Biochemist: The target is a winged helix-turn-helix domain-containing protein from Anaerolineae.

Target sequence: MNNEQSHSATPLRLIDRDLYLNGSEQPIRLRPLETRLLTTLLRYSNQTVSRATLMREVWQTDFLDDTRTLDVHIHWLRQKIEEDPNRPRRLVTIKGVGYCLVLDGQRRKGNR

Starting antibody Fv, numbered sequentially along each chain: VH: EVQLVESGGGLVQPGGSLRLSCAASEFISSSDFMSWVRQAPGKGLEWVSVIYNNIIEAYADSVKGRFTISRDSSKNTLYLQMNSLRAEDTAVYYCARDVNPFSFEYWGQGTLVTVSS VL: DIQMTQPPSPLFASVGDRVTITCRASQSIGSFLAWYQQKPGKAPKLLIYKASTLQSGVPSRFSGSGSETEFTLTISSLQPDDFATYYCQQSFDLPLTFGQGTKVEIK

Structural biologist: All structures and binding effects here are computed estimates that only experiments could confirm.

Biochemist: Is the heavy Ala58 to Lys mutant predicted to bind more strongly than the starting design?

Structural biologist: No, far more weakly. Heavy Ala58, in CDR-H2, rests against the target's Asp16. Lysine might seem a natural partner for that acid, but the mutant has no reliable binding pose, perhaps because a long side chain does not fit.

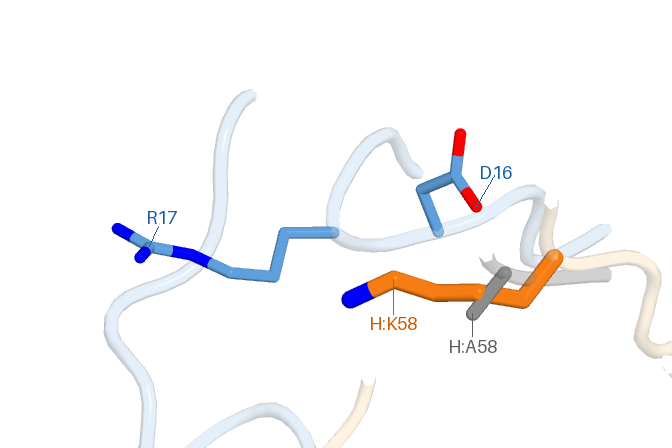
Heavy Ala58 to Lys near target Asp16 and Arg17, with the old side chain gray, the new one orange and target residues blue. These views use one predicted model apiece and draw its polar contacts as dashes; the text counts only contacts that most of the models share.

Biochemist: Will heavy Phe33 to Ile with light Asp93 to Ala let the binder engage the target more strongly?

Structural biologist: No, much less strongly, by prediction. Heavy Phe33, in CDR-H1, lies against the target's Thr39 and Arg43, while light Asp93, in CDR-L3, grazes its Pro32 and Arg36. No dependable pose emerges. Losing either the ring or the charge could be responsible.

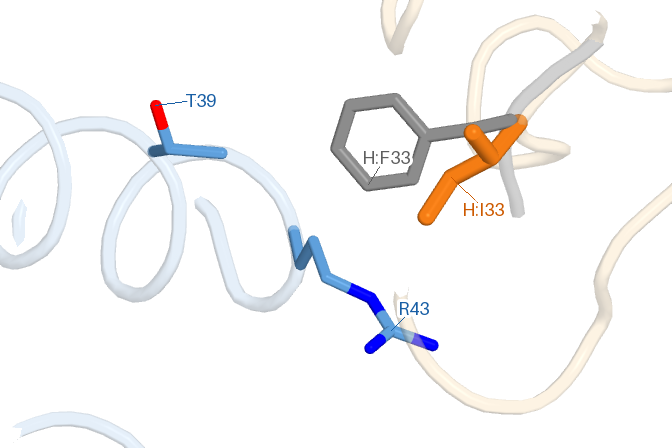
Heavy Phe33 to Ile, laid onto the earlier design's pose, with target Thr39 and Arg43.

Biochemist: Is light Ser31 to Asn with light Asp93 to Gly harmful or helpful?

Structural biologist: Very harmful, the predictions say. Light Ser31, in CDR-L1, only brushes the target's Gln60, and the mutant's placement is uncertain. Both mutants so far that remove light Asp93 fare badly, hinting that an acid near the target's Arg36 matters, though neither isolates it.

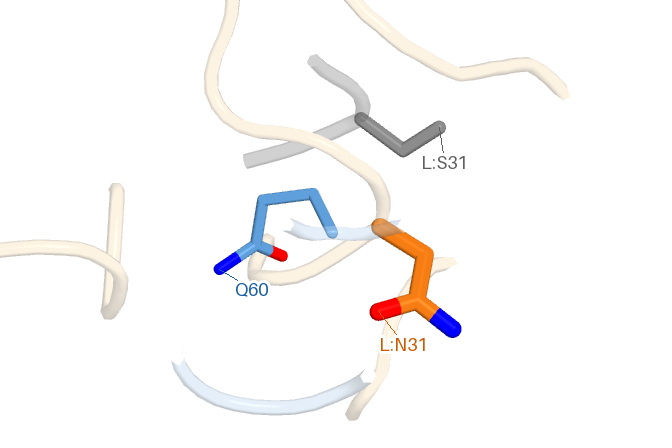
Light Ser31 to Asn beside target Gln60.

Biochemist: Does light Phe92 to Leu give the target a stronger partner?

Structural biologist: Yes, a stronger one is predicted. In CDR-L3, phenylalanine packs against the target's Arg36 and hydrogen-bonds to it through its backbone. Leucine loses that bond but keeps the packing and also reaches the target's Gln60, while heavy Phe33 loses its packing against target Thr39. The smaller hydrophobic side chain may fit better between the arginine and glutamine. This becomes the working design.

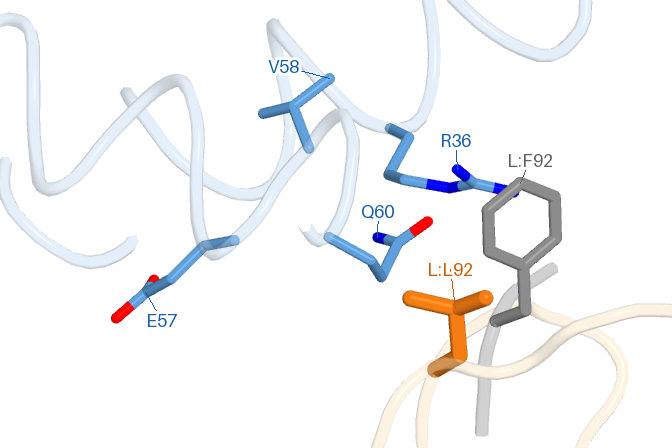
Light Phe92 to Leu among target Arg36, Glu57, Val58 and Gln60.

Biochemist: Is binding diminished by heavy Tyr52 to Phe with heavy Ile56 to Val?

Structural biologist: No, predicted binding is enhanced. Both sit in CDR-H2. Phenylalanine gives up the tyrosine's hydrogen bonds to the backbone of the target's Leu42 and Arg43, yet still packs against both. Valine trades the isoleucine's contacts with target Thr39 and Leu42 for Leu14. Heavy Asp98 also gains a salt bridge to target Arg43. Trimming may let the loop settle closer, but neither substitution can claim the credit alone. Both enter the working design.

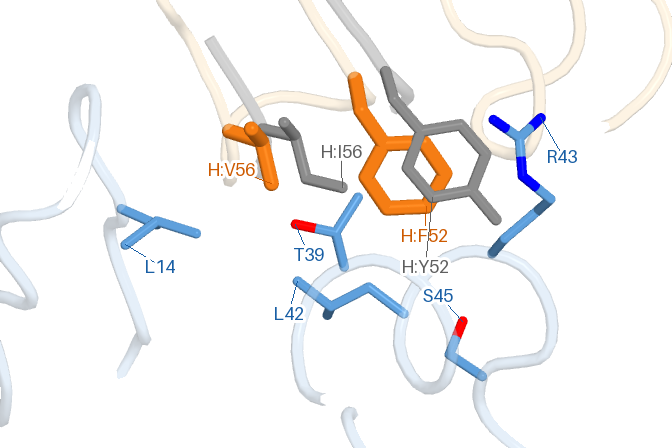
Heavy Tyr52 to Phe and Ile56 to Val, with target Leu14, Thr39, Leu42, Arg43 and Ser45.

Biochemist: Is the mutant with heavy Phe33 to Gln and light Gly30 to Lys a stronger binder than the working design?

Structural biologist: No, it is predicted to be far weaker. Glutamine hardly reaches the target's Arg43, which the ring covered. Lysine, in CDR-L1, packs against target Gln60 and bonds to its backbone, where glycine made only glancing contact. But the pose shifts: heavy Asn53 and Ile55 gain contacts, while heavy Asp98 loses its salt bridge and light Leu92 leaves target Arg36. The new contacts seem a poor exchange for the hold on those arginines.

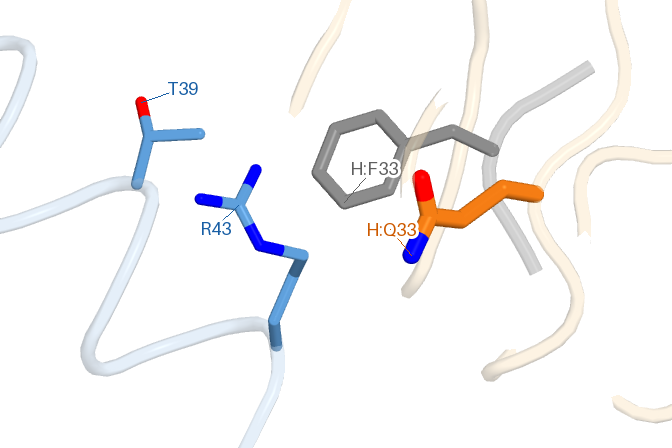
Heavy Phe33 to Gln with target Thr39 and Arg43.

Biochemist: Will heavy Phe52 to Arg with light Asp93 to Pro strengthen engagement?

Structural biologist: No, engagement is expected to be much weaker, with no trustworthy pose. Arginine puts a positive charge where a ring lay against the target's Leu42 and Arg43. Proline removes the salt bridge that light Asp93 now makes with target Arg36. Either could be costly.

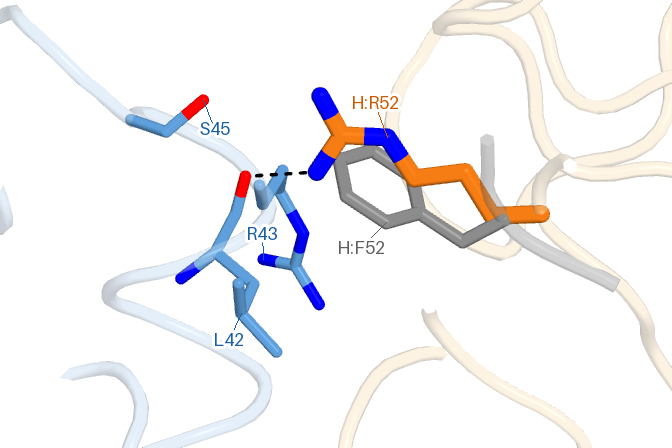
Heavy Phe52 to Arg with target Leu42, Arg43 and Ser45.

Biochemist: Does heavy Ser103 to Thr harm or help?

Structural biologist: It harms predicted binding. Neither residue at this CDR-H3 position touches the target consistently, so contacts do not explain it. The added methyl group might disturb the loop's shape.

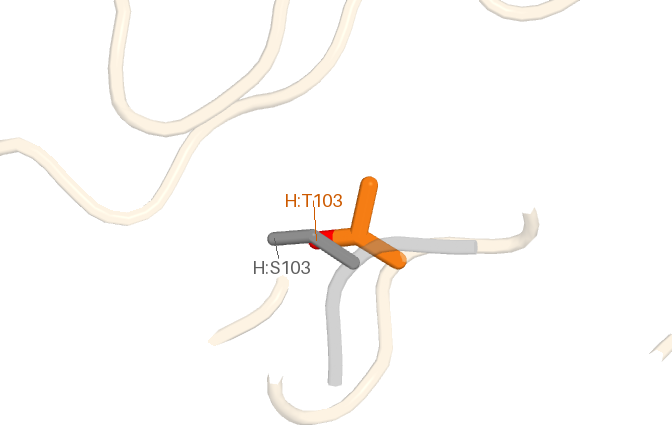
Heavy Ser103 to Thr, with no target residue close enough to be drawn.

Biochemist: Do light Leu92 to Thr and light Asp93 to Ile make a stronger partner for the target?

Structural biologist: No, a weaker one in the prediction. Threonine makes a backbone hydrogen bond to the target's Arg36 but loses leucine's packing there and on Gln60. Isoleucine swaps the Arg36 salt bridge for contact with target Pro32. Heavy Ala58 and light Ser31 and Phe32 gain packing, while heavy Ile55 leaves target Leu103. Arg36 seems better served by a hydrophobic side chain and an acid together.

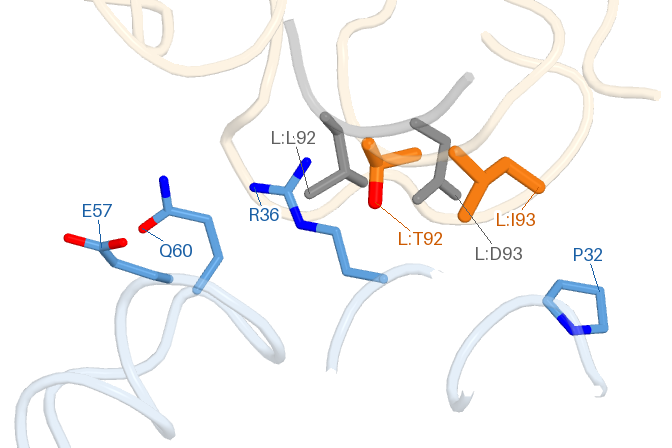
Light Leu92 to Thr and Asp93 to Ile, with target Pro32, Arg36, Glu57 and Gln60.

Biochemist: Is binding diminished in the heavy Ala58 to Asn mutant?

Structural biologist: Yes, predicted binding is greatly diminished. Asparagine just grazes the target's Asp16, as alanine does in the working design, but the pose moves. Heavy Asn53 now bonds to the backbone of target Leu42, and heavy Ile55 meets target Arg13. Taken with the lysine result, this suggests the position needs to stay small.

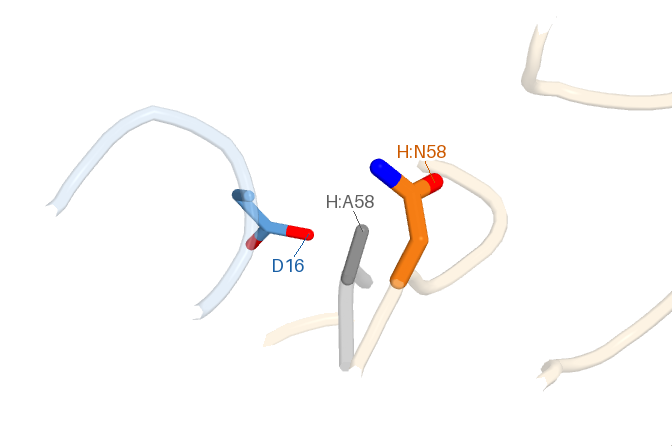
Heavy Ala58 to Asn beside target Asp16.

Biochemist: Does the mutant with heavy Phe52 to Tyr and light Gly30 to Arg bind more strongly?

Structural biologist: No, it is modelled as far weaker. The restored tyrosine packs against the target's Leu42 but no longer Arg43. Arginine skims target Trp59 instead of Gln60, and light Leu92 comes off target Arg36. That last loss also accompanied lysine at light 30, so a long basic residue there may unsettle the light chain's fit, though the tyrosine could contribute.

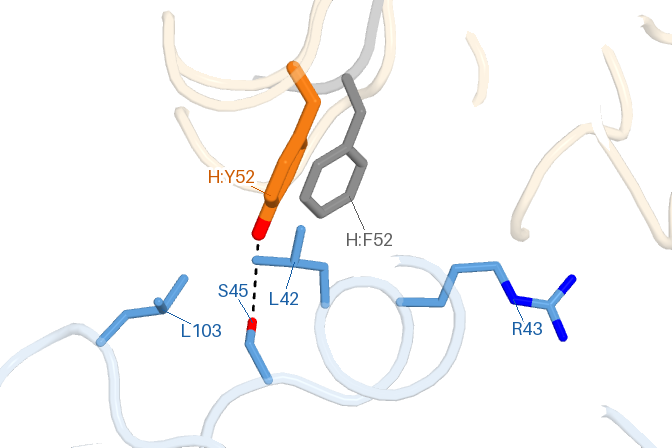
Heavy Phe52 to Tyr with target Leu42, Arg43, Ser45 and Leu103.

Biochemist: Will heavy Phe102 to Pro with light Gly30 to Lys tighten engagement?

Structural biologist: No, predicted engagement is much weaker, and the complex has no convincing arrangement. The original residues only brush the target, heavy Phe102 at Arg43 and light Gly30 at Gln60, so lost contacts explain little. Proline may distort CDR-H3, and light 30 again carries a long basic side chain.

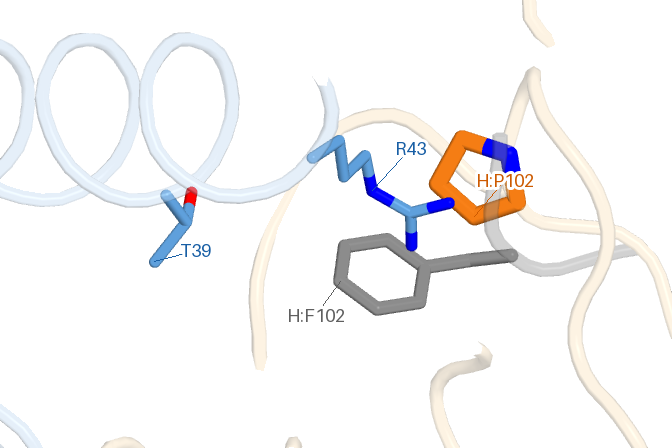
Heavy Phe102 to Pro with target Thr39 and Arg43.

Biochemist: Is heavy Pro101 to Trp harmful or helpful?

Structural biologist: Harmful, according to the prediction. This CDR-H3 proline scarcely contacts the target's Arg43, whereas tryptophan packs against Arg43, Tyr44 and Glu57. The extra contact does not pay off, possibly because the bulky ring strains the fit.

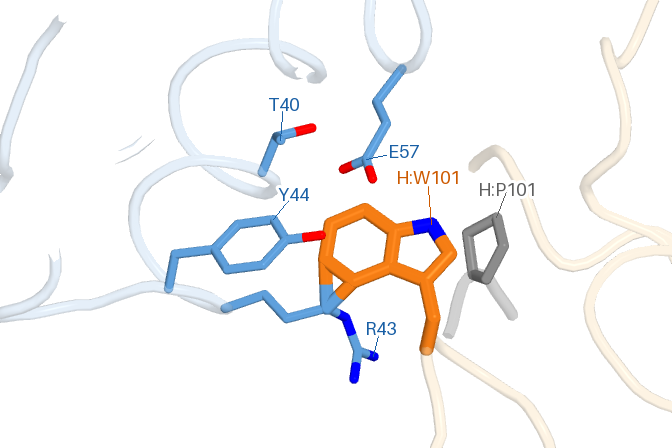
Heavy Pro101 to Trp among target Thr40, Arg43, Tyr44 and Glu57.

Biochemist: Does heavy Pro101 to Glu with light Phe32 to Lys offer the target a stronger partner?

Structural biologist: No, an equivalent one, as computed. Light Phe32, in CDR-L1, packs against the target's Glu57 and Gln60. Lysine keeps the Gln60 contact and forms a salt bridge with Glu57, but the new heavy-chain glutamate sits close to that same acid. Attraction and repulsion may cancel. The working design stays unchanged.

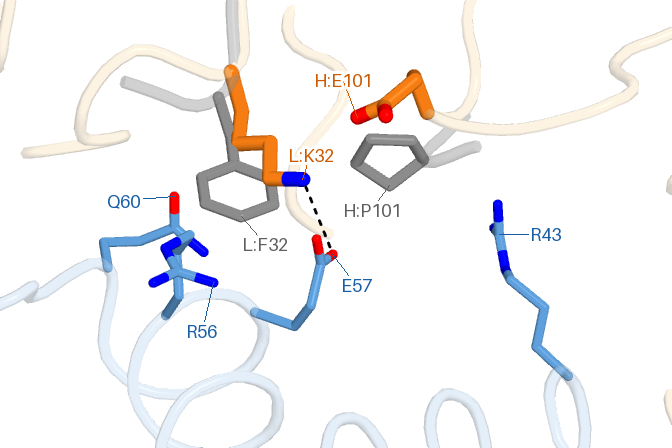
Light Phe32 to Lys and heavy Pro101 to Glu, with target Arg43, Arg56, Glu57 and Gln60.

Biochemist: Is binding diminished by heavy Asp98 to Glu with light Leu94 to Phe?

Structural biologist: No, it is predicted to be enhanced. In CDR-H3, glutamate keeps aspartate's salt bridge to the target's Arg43. In CDR-L3, neither leucine nor phenylalanine makes lasting target contact. The contacts leave the gain unexplained: the longer acid might reach more comfortably, or the ring might brace the loops. Both join the working design.

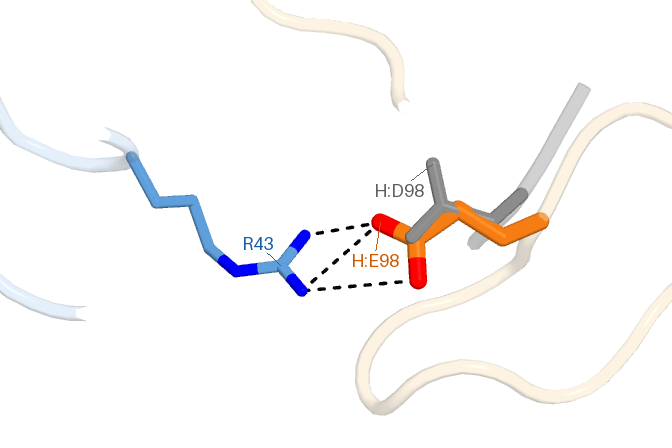
Heavy Asp98 to Glu with target Arg43.

Biochemist: Is the mutant with heavy Ile55 to Phe and heavy Tyr59 to Arg a stronger binder?

Structural biologist: No, a far weaker one is predicted. Both CDR-H2 positions keep their backbone hydrogen bonds, to the target's Leu14 and Asp16 respectively. Phenylalanine stays on target Leu42 but exchanges Leu12 for Leu103, and arginine adds a salt bridge to Asp16. The contacts do not clearly explain so large a drop. The ring may suit this leucine patch poorly, or the tyrosine may have supported the loop.

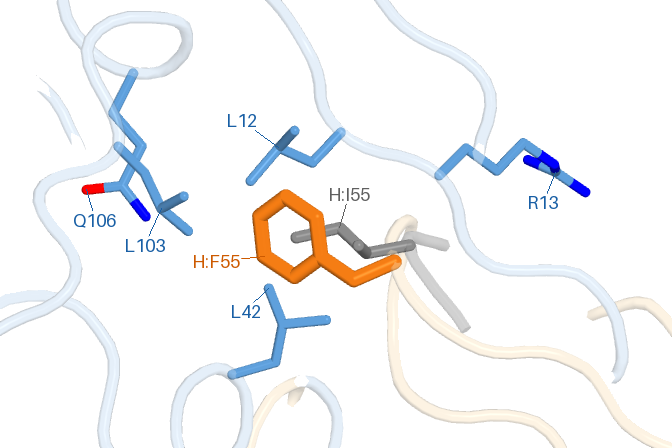
Heavy Ile55 to Phe with target Leu12, Arg13, Leu42, Leu103 and Gln106.

Biochemist: Which design is best overall?

Structural biologist: The one carrying heavy Tyr52 to Phe, Ile56 to Val and Asp98 to Glu, plus light Phe92 to Leu and Leu94 to Phe. It is predicted to bind far better than the start, with a confidently modelled interface.

Its sequence: VH: EVQLVESGGGLVQPGGSLRLSCAASEFISSSDFMSWVRQAPGKGLEWVSVIFNNIVEAYADSVKGRFTISRDSSKNTLYLQMNSLRAEDTAVYYCAREVNPFSFEYWGQGTLVTVSS VL: DIQMTQPPSPLFASVGDRVTITCRASQSIGSFLAWYQQKPGKAPKLLIYKASTLQSGVPSRFSGSGSETEFTLTISSLQPDDFATYYCQQSLDFPLTFGQGTKVEIK

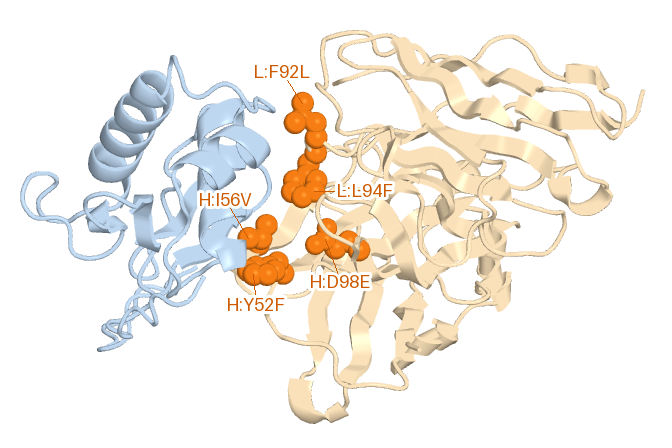
The whole final complex, with the target pale blue, the binder pale orange and side chains that differ from the start as orange spheres.

Biochemist: What does this target want from a binder?

Structural biologist: The predictions favor meeting its helical Arg36 and Arg43 with both packing and a negative charge. Light Leu92 and Asp93 serve Arg36. Heavy Phe33, Phe52 and Glu98 serve Arg43, along with heavy Asn100, which also hydrogen-bonds to target Tyr44. Light Phe32 covers target Glu57 and Gln60.

Along the target's strand, they favor backbone pairing with CDR-H2: heavy Ile55 and Glu57 bond to target Leu14, and heavy Glu57 and Tyr59 to target Asp16. Heavy Ile55 adds aliphatic packing against target Leu12 and Leu42, while salt bridges link heavy Glu57 to target Arg13 and heavy Lys64 to target Asp16.

They disfavor enlarging heavy Ala58, tryptophan at heavy 101 and threonine at heavy 103. On the less certain evidence of paired substitutions, they also disfavor losing the ring at heavy 33 or 52, removing the acid at light 93, and placing a long basic residue at light 30. Added contacts alone do not mean better predicted binding, especially when the pose shifts or the hold on the target's arginines loosens.